The starting design was a 94-residue minibinder that laid two helices against the high-potential iron-sulfur protein of Allochromatium vinosum, a small electron carrier. Every structure and outcome described here came from computational prediction, and none from experiment.

Target sequence: SAPANAVAADDATAIALKYNQDATKSERVAAARPGLPPEEQHCANCQFMQADAAGATDEWKGCQLFPGKLINVNGWCASWTLKAG

Starting design: MSKEQILRKVRRMIKRLKAQIKLVKKDMRELAKKSPKLKREARRAFKLFLKELLSNFLNEFKKLKKQGEPSEEALQAVENFKEDVKEEEKDFNQ

Predicted starting complex, target first:
Amino acid sequence: SAPANAVAADDATAIALKYNQDATKSERVAAARPGLPPEEQHCANCQFMQADAAGATDEWKGCQLFPGKLINVNGWCASWTLKAG
Amino acid sequence: MSKEQILRKVRRMIKRLKAQIKLVKKDMRELAKKSPKLKREARRAFKLFLKELLSNFLNEFKKLKKQGEPSEEALQAVENFKEDVKEEEKDFNQ
């Protein structure tokens, strides 16, 4: 189940960034962010994802754009940006 | 890494990041038009996005400097990008 500090669907930043914890339900195809085909884009390969955040699990990680909260690694948002390297 | 390899990687990174900034800015501007509350949220989200994107870029550049000496052109490109990011936030807030 989702941790207590998971980003909620009604979070103001989540709405602004069009975040969805399930990338397959997101607007990633229409958003056309560069670097990978849309179907390959998710938080796990985003540069803002932080693997070692407090409370992190294999499925729920930190994100620089949601301080103090956790995103689903299979999620996506409009600020998705391919990790360097 | 050679100076040429570093310069090419810096330029490629900057090109991708500038394209991403434009796309995110467009989304945030559309959101900001909907209400004063969403305008405040869009400004906050965009400012944080720019801050973290630049921080990540500078960290990547530091890693490149450990692998070789950057040319003066690469150093100038990094400084120009830093200024471009500052201008993007100012432009959004107008």

On binder helix 1, Gln20 hydrogen-bonded to the target's Thr81 and Trp80 backbone, Leu23 and Asp27 met target Arg33, and Leu31 rested on target Ala16. On helix 2, Leu48, Phe49, Glu52 and Leu53 covered a hydrophobic patch formed by target Phe48, Leu65 and Pro67, while Asn56 hydrogen-bonded to target Gln47 and Gln64. At the edges, binder Glu41 and Glu60 touched target Ala12 and Ala84, respectively.

The first variant carried R16Y, replacing a helix 1 arginine that had no lasting contact with the target. Predicted binding was greatly improved. The tyrosine lay against target Pro34, Gly35, Thr81 and Leu82 and hydrogen-bonded to the backbones of Pro34 and Leu82. A rigid ring with a polar tip probably suited these loops, which offered both a packing surface and exposed backbone groups. This variant became the working design.

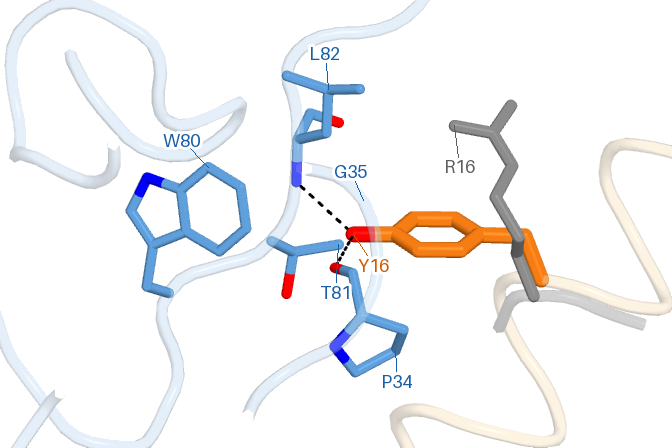
R16Y is shown with the old side chain in gray, the new one in orange, and target Pro34, Gly35, Trp80, Thr81 and Leu82 in blue. Here and below, any dashes link polar atoms that lie close in one sampled model; the text counts only contacts that most of the models share.

N56Q lengthened the helix 2 asparagine that hydrogen-bonded to target Gln64 and to both the side chain and backbone of target Gln47. Predicted affinity decreased sharply. Glutamine kept the bonds to Gln64 and the Gln47 backbone but lost the one to the Gln47 side chain, and binder Gln20 and Arg44 let go of target Thr81 and Thr13. Hydrogen bonds depend on distance and angle, so an extra methylene may have carried the amide past its best position.

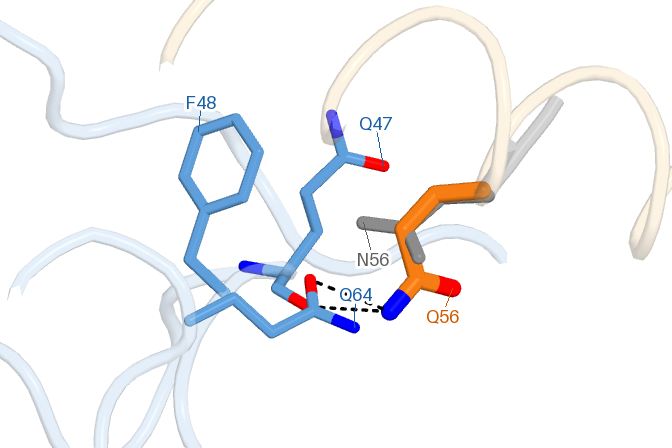
N56Q is shown beside target Gln47, Phe48 and Gln64.

E52M replaced a helix 2 glutamate that lay against target Phe48, Gln64 and Leu65 and hydrogen-bonded to Gln64. Predicted binding was essentially unchanged, and the mutation was not kept. Methionine touched the same residues without the hydrogen bond, suggesting that the bond was worth little or that nonpolar contact made up for it.

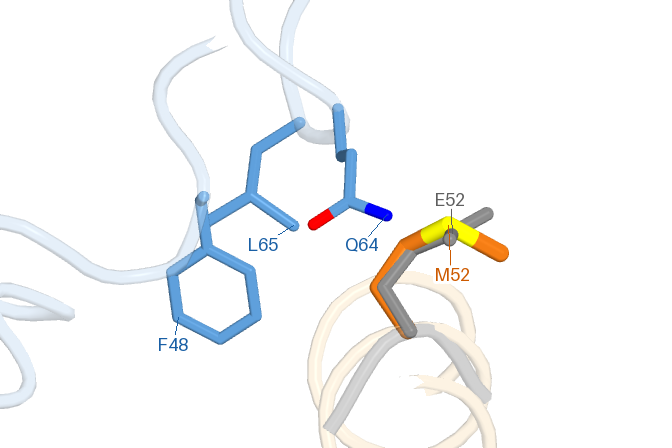
E52M appears with target Phe48, Gln64 and Leu65.

In helix 1, L17H altered a leucine that only grazed target Gln47 and Thr81. The predicted effect was about neutral. Histidine formed a hydrogen bond to target Gln47, but binder Tyr16 lost its packing against target Gly35 and Leu82, so gains and losses may have cancelled. The working design retained leucine.

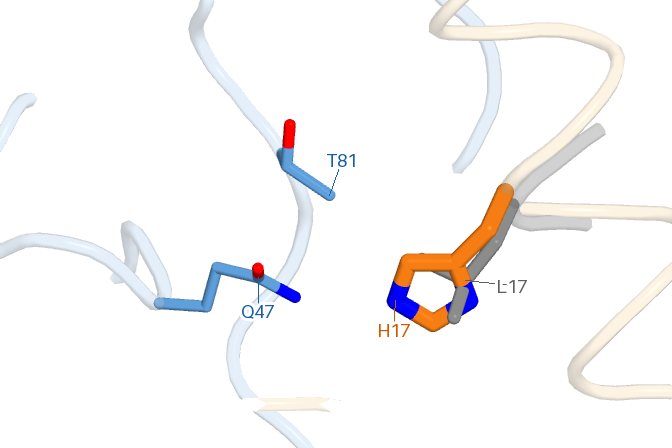
L17H is drawn with target Gln47 and Thr81.

L31F put an aromatic ring where a helix 1 leucine had rested on target Ala16. Predicted affinity stayed about the same. Phenylalanine reached target Ile15 as well as Ala16, but covering more of this target helix apparently brought no net benefit, and the mutation was set aside.

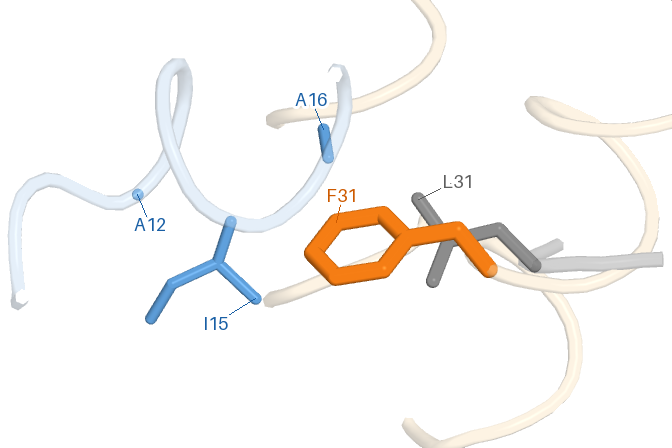
L31F is shown near target Ala12, Ile15 and Ala16.

The next variant combined Q20T and M28L in helix 1 with E41A and S55K in helix 2. Binder Gln20 had hydrogen-bonded to target Trp80 and Thr81, Met28 had touched target Leu17, Glu41 had touched target Ala12, and Ser55 had lacked a steady partner. Together the mutations were predicted to stabilize the complex slightly.

The shorter Thr20 gave up the glutamine's hydrogen bonds, Leu28 spanned target Ala16 and Leu17, Ala41 stayed on target Ala12, and Lys55 merely brushed target Gln64. Binder Ala45 also settled against target Leu17. A better nonpolar fit along the target helix may have outweighed the lost bonds, although no single mutation could be credited. All four entered the working design.

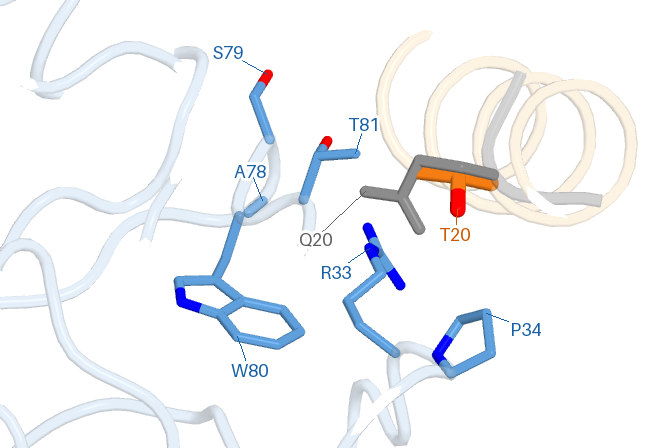
Q20T is shown among target Arg33, Pro34, Ala78, Ser79, Trp80 and Thr81.

D27Q exchanged the helix 1 aspartate, which formed a salt bridge with target Arg33, for a longer, neutral amide. Predicted binding was greatly reduced. The binder could no longer be placed reliably on the target, so its new contacts were uncertain. Glutamine can hydrogen-bond to arginine but cannot balance its charge, and the ion pair had plausibly helped to hold helix 1 in place.

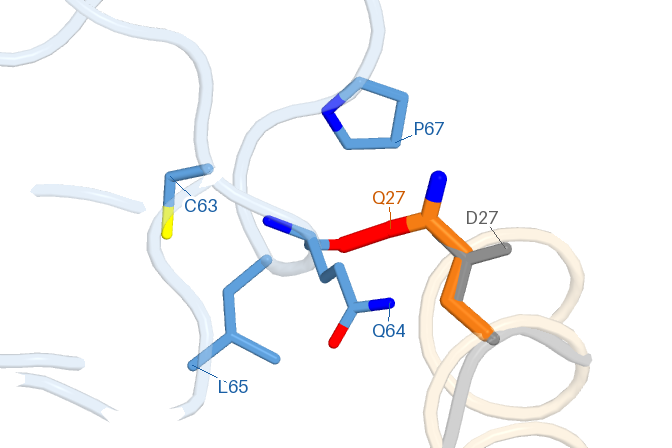
D27Q is shown with the old binder laid onto the new pose, alongside target Cys63, Gln64, Leu65 and Pro67.

E52Y substituted tyrosine for the glutamate that sat against target Phe48, Gln64 and Leu65. There was no appreciable change in predicted affinity, so glutamate stayed. The ring met Phe48 and Gln64 but lacked the Leu65 contact and the hydrogen bond. As with methionine, covering this surface seemed to be enough.

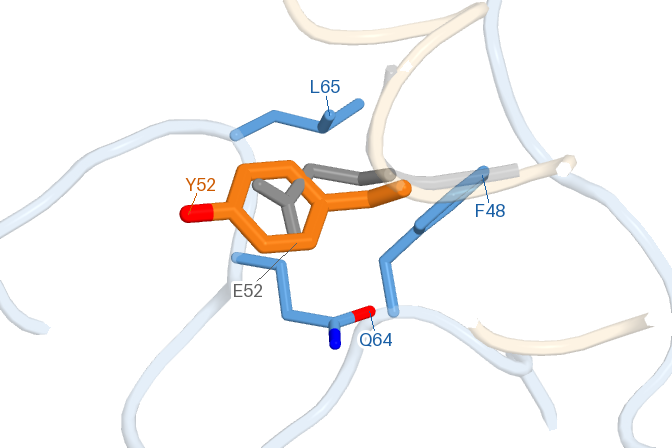
E52Y is drawn against target Phe48, Gln64 and Leu65.

A19W, L23D and L28F in helix 1 came together with A45M in helix 2. Beforehand, Ala19 had skimmed target Pro34, Leu23 had leaned on target Arg33, Leu28 had covered target Ala16 and Leu17, and Ala45 had touched that same Leu17. The predicted effect was strongly negative, and no trustworthy arrangement of the complex emerged. Enlarging two side chains that both faced target Leu17 might have crowded the interface, but the new tryptophan or aspartate could equally have been responsible.

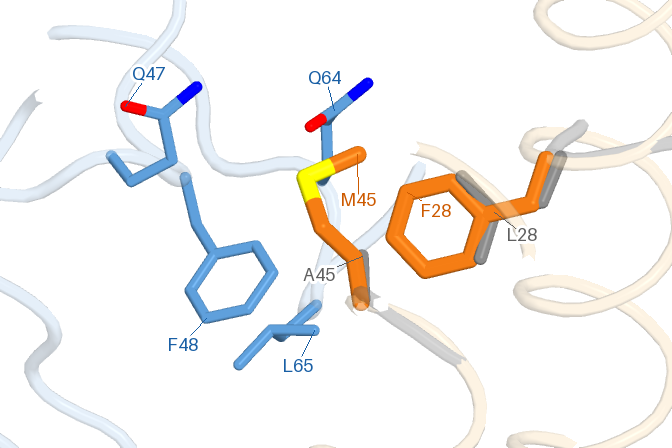
L28F and A45M are shown with the old binder laid onto the new pose, alongside target Gln47, Phe48, Gln64 and Leu65.

L23G removed the helix 1 side chain that leaned on target Arg33. This left predicted binding roughly unchanged. The glycine backbone hydrogen-bonded to Arg33, and binder Val24 came into contact with the same arginine, perhaps compensating for the missing leucine. The mutation was not carried forward.

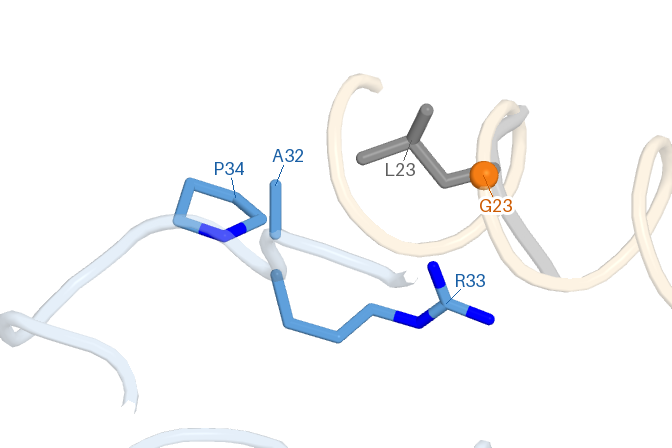
L23G appears beside target Ala32, Arg33 and Pro34.

E60L placed a hydrophobic residue where a helix 2 glutamate had touched target Ala84. Predicted affinity was neither clearly higher nor lower. Leucine hardly reached Ala84, although binder Met13 now did. This peripheral position probably contributed little, and the working design kept its glutamate.

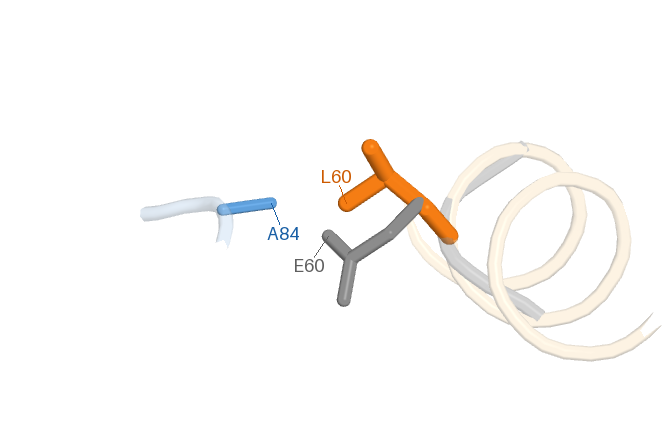
E60L is shown with target Ala84.

Another variant joined L23A and V24T in helix 1 to E52L and E60Y in helix 2. Leu23 had contacted target Arg33, and Val24 had lightly touched target Arg33, Ala78 and Ser79. Glu52 had lain on target Phe48, Gln64 and Leu65, and Glu60 on target Ala84. The set was predicted to destabilize the complex severely.

The new residues kept much the same partners, apart from the hydrogen bond to target Gln64, while binder Leu48 and Leu53 lost contact with target Pro67 and Phe48, respectively. These modest shifts did not readily explain so large a drop. Positions 23, 52 and 60 had each tolerated other single mutations, but V24T was never tried alone, so the cause remained open.

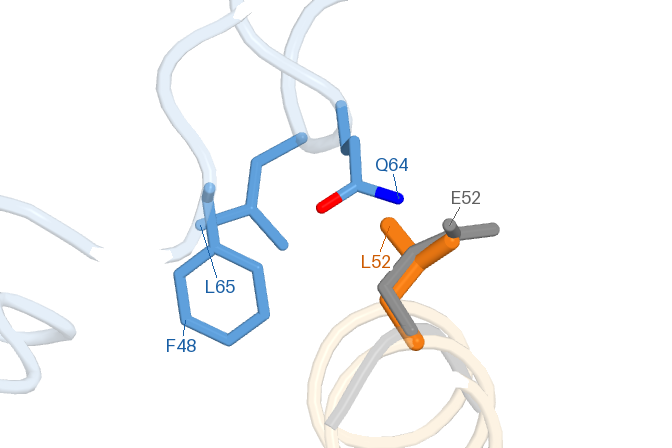
E52L is drawn with target Phe48, Gln64 and Leu65.

L31A shortened the helix 1 leucine that rested on target Ala16. Predicted affinity increased slightly, and the mutation joined the working design. Alanine still touched Ala16, binder Asp27 gained a salt bridge to target Lys18, and binder Lys37 and Leu38 met target Ala12. Since phenylalanine here had made no difference, bulk seemed tolerable but unnecessary, and a small side chain may have let neighboring residues approach the target more closely.

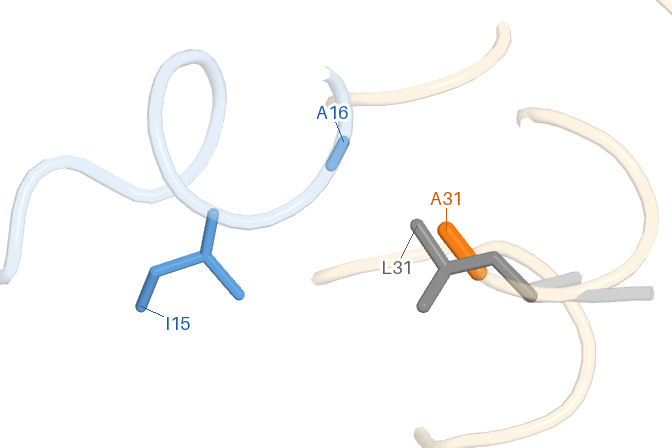
L31A is shown next to target Ile15 and Ala16.

Y16W and T20L in helix 1 were combined with L38M and L48Q in helix 2. Tyr16 had bridged the target loops bearing Pro34 and Leu82, and Thr20 had by now settled on target Thr81. Leu38 had covered target Ala12, Ile15 and Ala16, while Leu48 had covered target Leu65 and Pro67. Predicted affinity was lower for this variant.

Tryptophan stayed on target Pro34 and Gly35 and hydrogen-bonded to target Thr81, but lost the tyrosine's backbone bonds. Leu20 and Met38 kept their predecessors' partners. Gln48 still touched target Leu65 and bonded to the backbone of target Gln64, but left Pro67. Poorer bridging at position 16 and a polar group on the hydrophobic patch were both plausible causes, though neither was isolated.

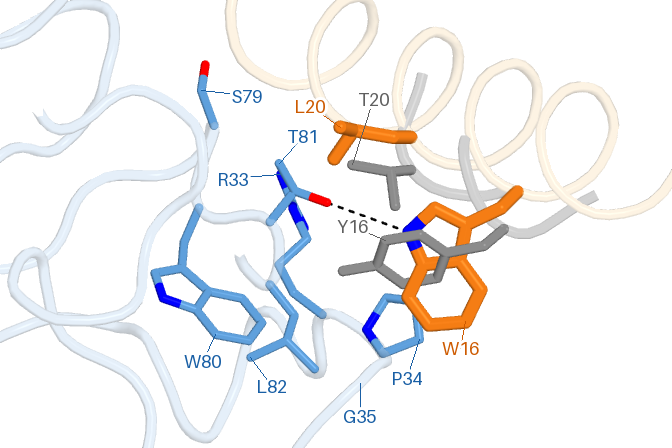
Y16W and T20L appear among target Arg33, Pro34, Gly35, Ser79, Trp80, Thr81 and Leu82.

E52F introduced phenylalanine in place of the glutamate that contacted target Phe48 and Leu65 and hydrogen-bonded to target Gln64. The predicted effect was negligible, and glutamate was retained. Like tyrosine, the ring lay on Phe48 and Gln64, further suggesting that this position needed neither a charge nor a hydrogen bond.

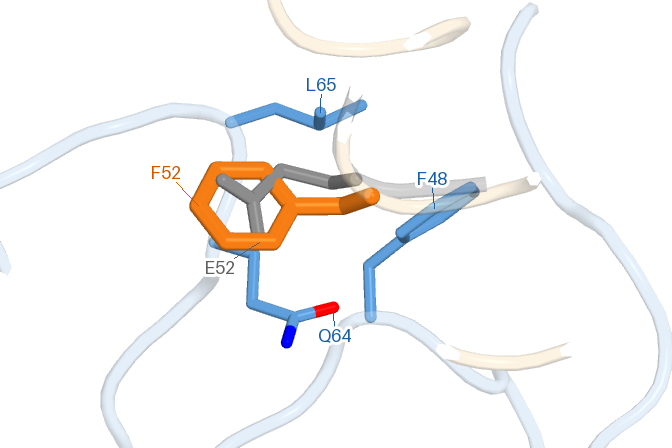
E52F is shown against target Phe48, Gln64 and Leu65.

The best design overall carried R16Y, Q20T, M28L, L31A, E41A and S55K. Its predicted binding was greatly improved over that of the starting design, and its interface was modelled with confidence.

Final design: MSKEQILRKVRRMIKYLKATIKLVKKDLREAAKKSPKLKRAARRAFKLFLKELLKNFLNEFKKLKKQGEPSEEALQAVENFKEDVKEEEKDFNQ

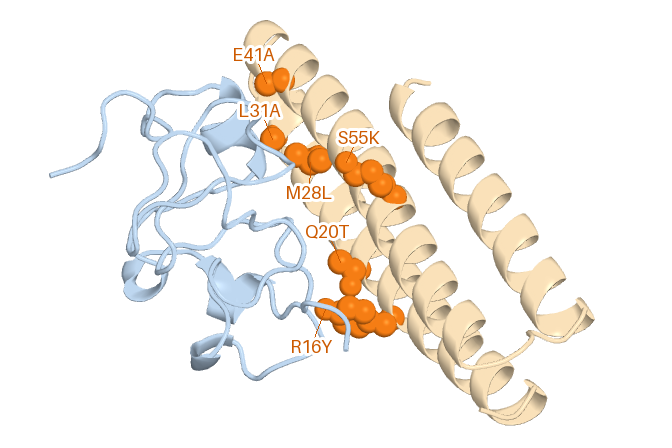
The whole final complex is shown with the target in pale blue, the binder in pale orange, and the side chains that differ from the start as orange spheres.

Against this target, the predictions most clearly favored three binder residues: a tyrosine at 16 to bridge the target's Pro34 and Leu82 loops, an aspartate at 27 to pair with target Arg33 and Lys18, and an asparagine at 56 to hydrogen-bond with target Gln47 and Gln64. Around them, the best design kept hydrophobic residues at 48, 49 and 53 over target Phe48, Leu65 and Pro67. It met the target helix from Ala12 to Leu17 with leucines at 28 and 38 and alanines at 31, 41 and 45, although of these only position 31 was varied alone.

Binder positions 17, 23, 52 and 60 accepted the single mutations tried without predicted gain. The predictions disfavored a neutral amide at 27 and a longer one at 56. Less certainly, since the evidence came from combined mutations, they also argued against added bulk facing target Leu17, tryptophan at 16, a polar residue at 48, and changing several seemingly tolerant positions at once.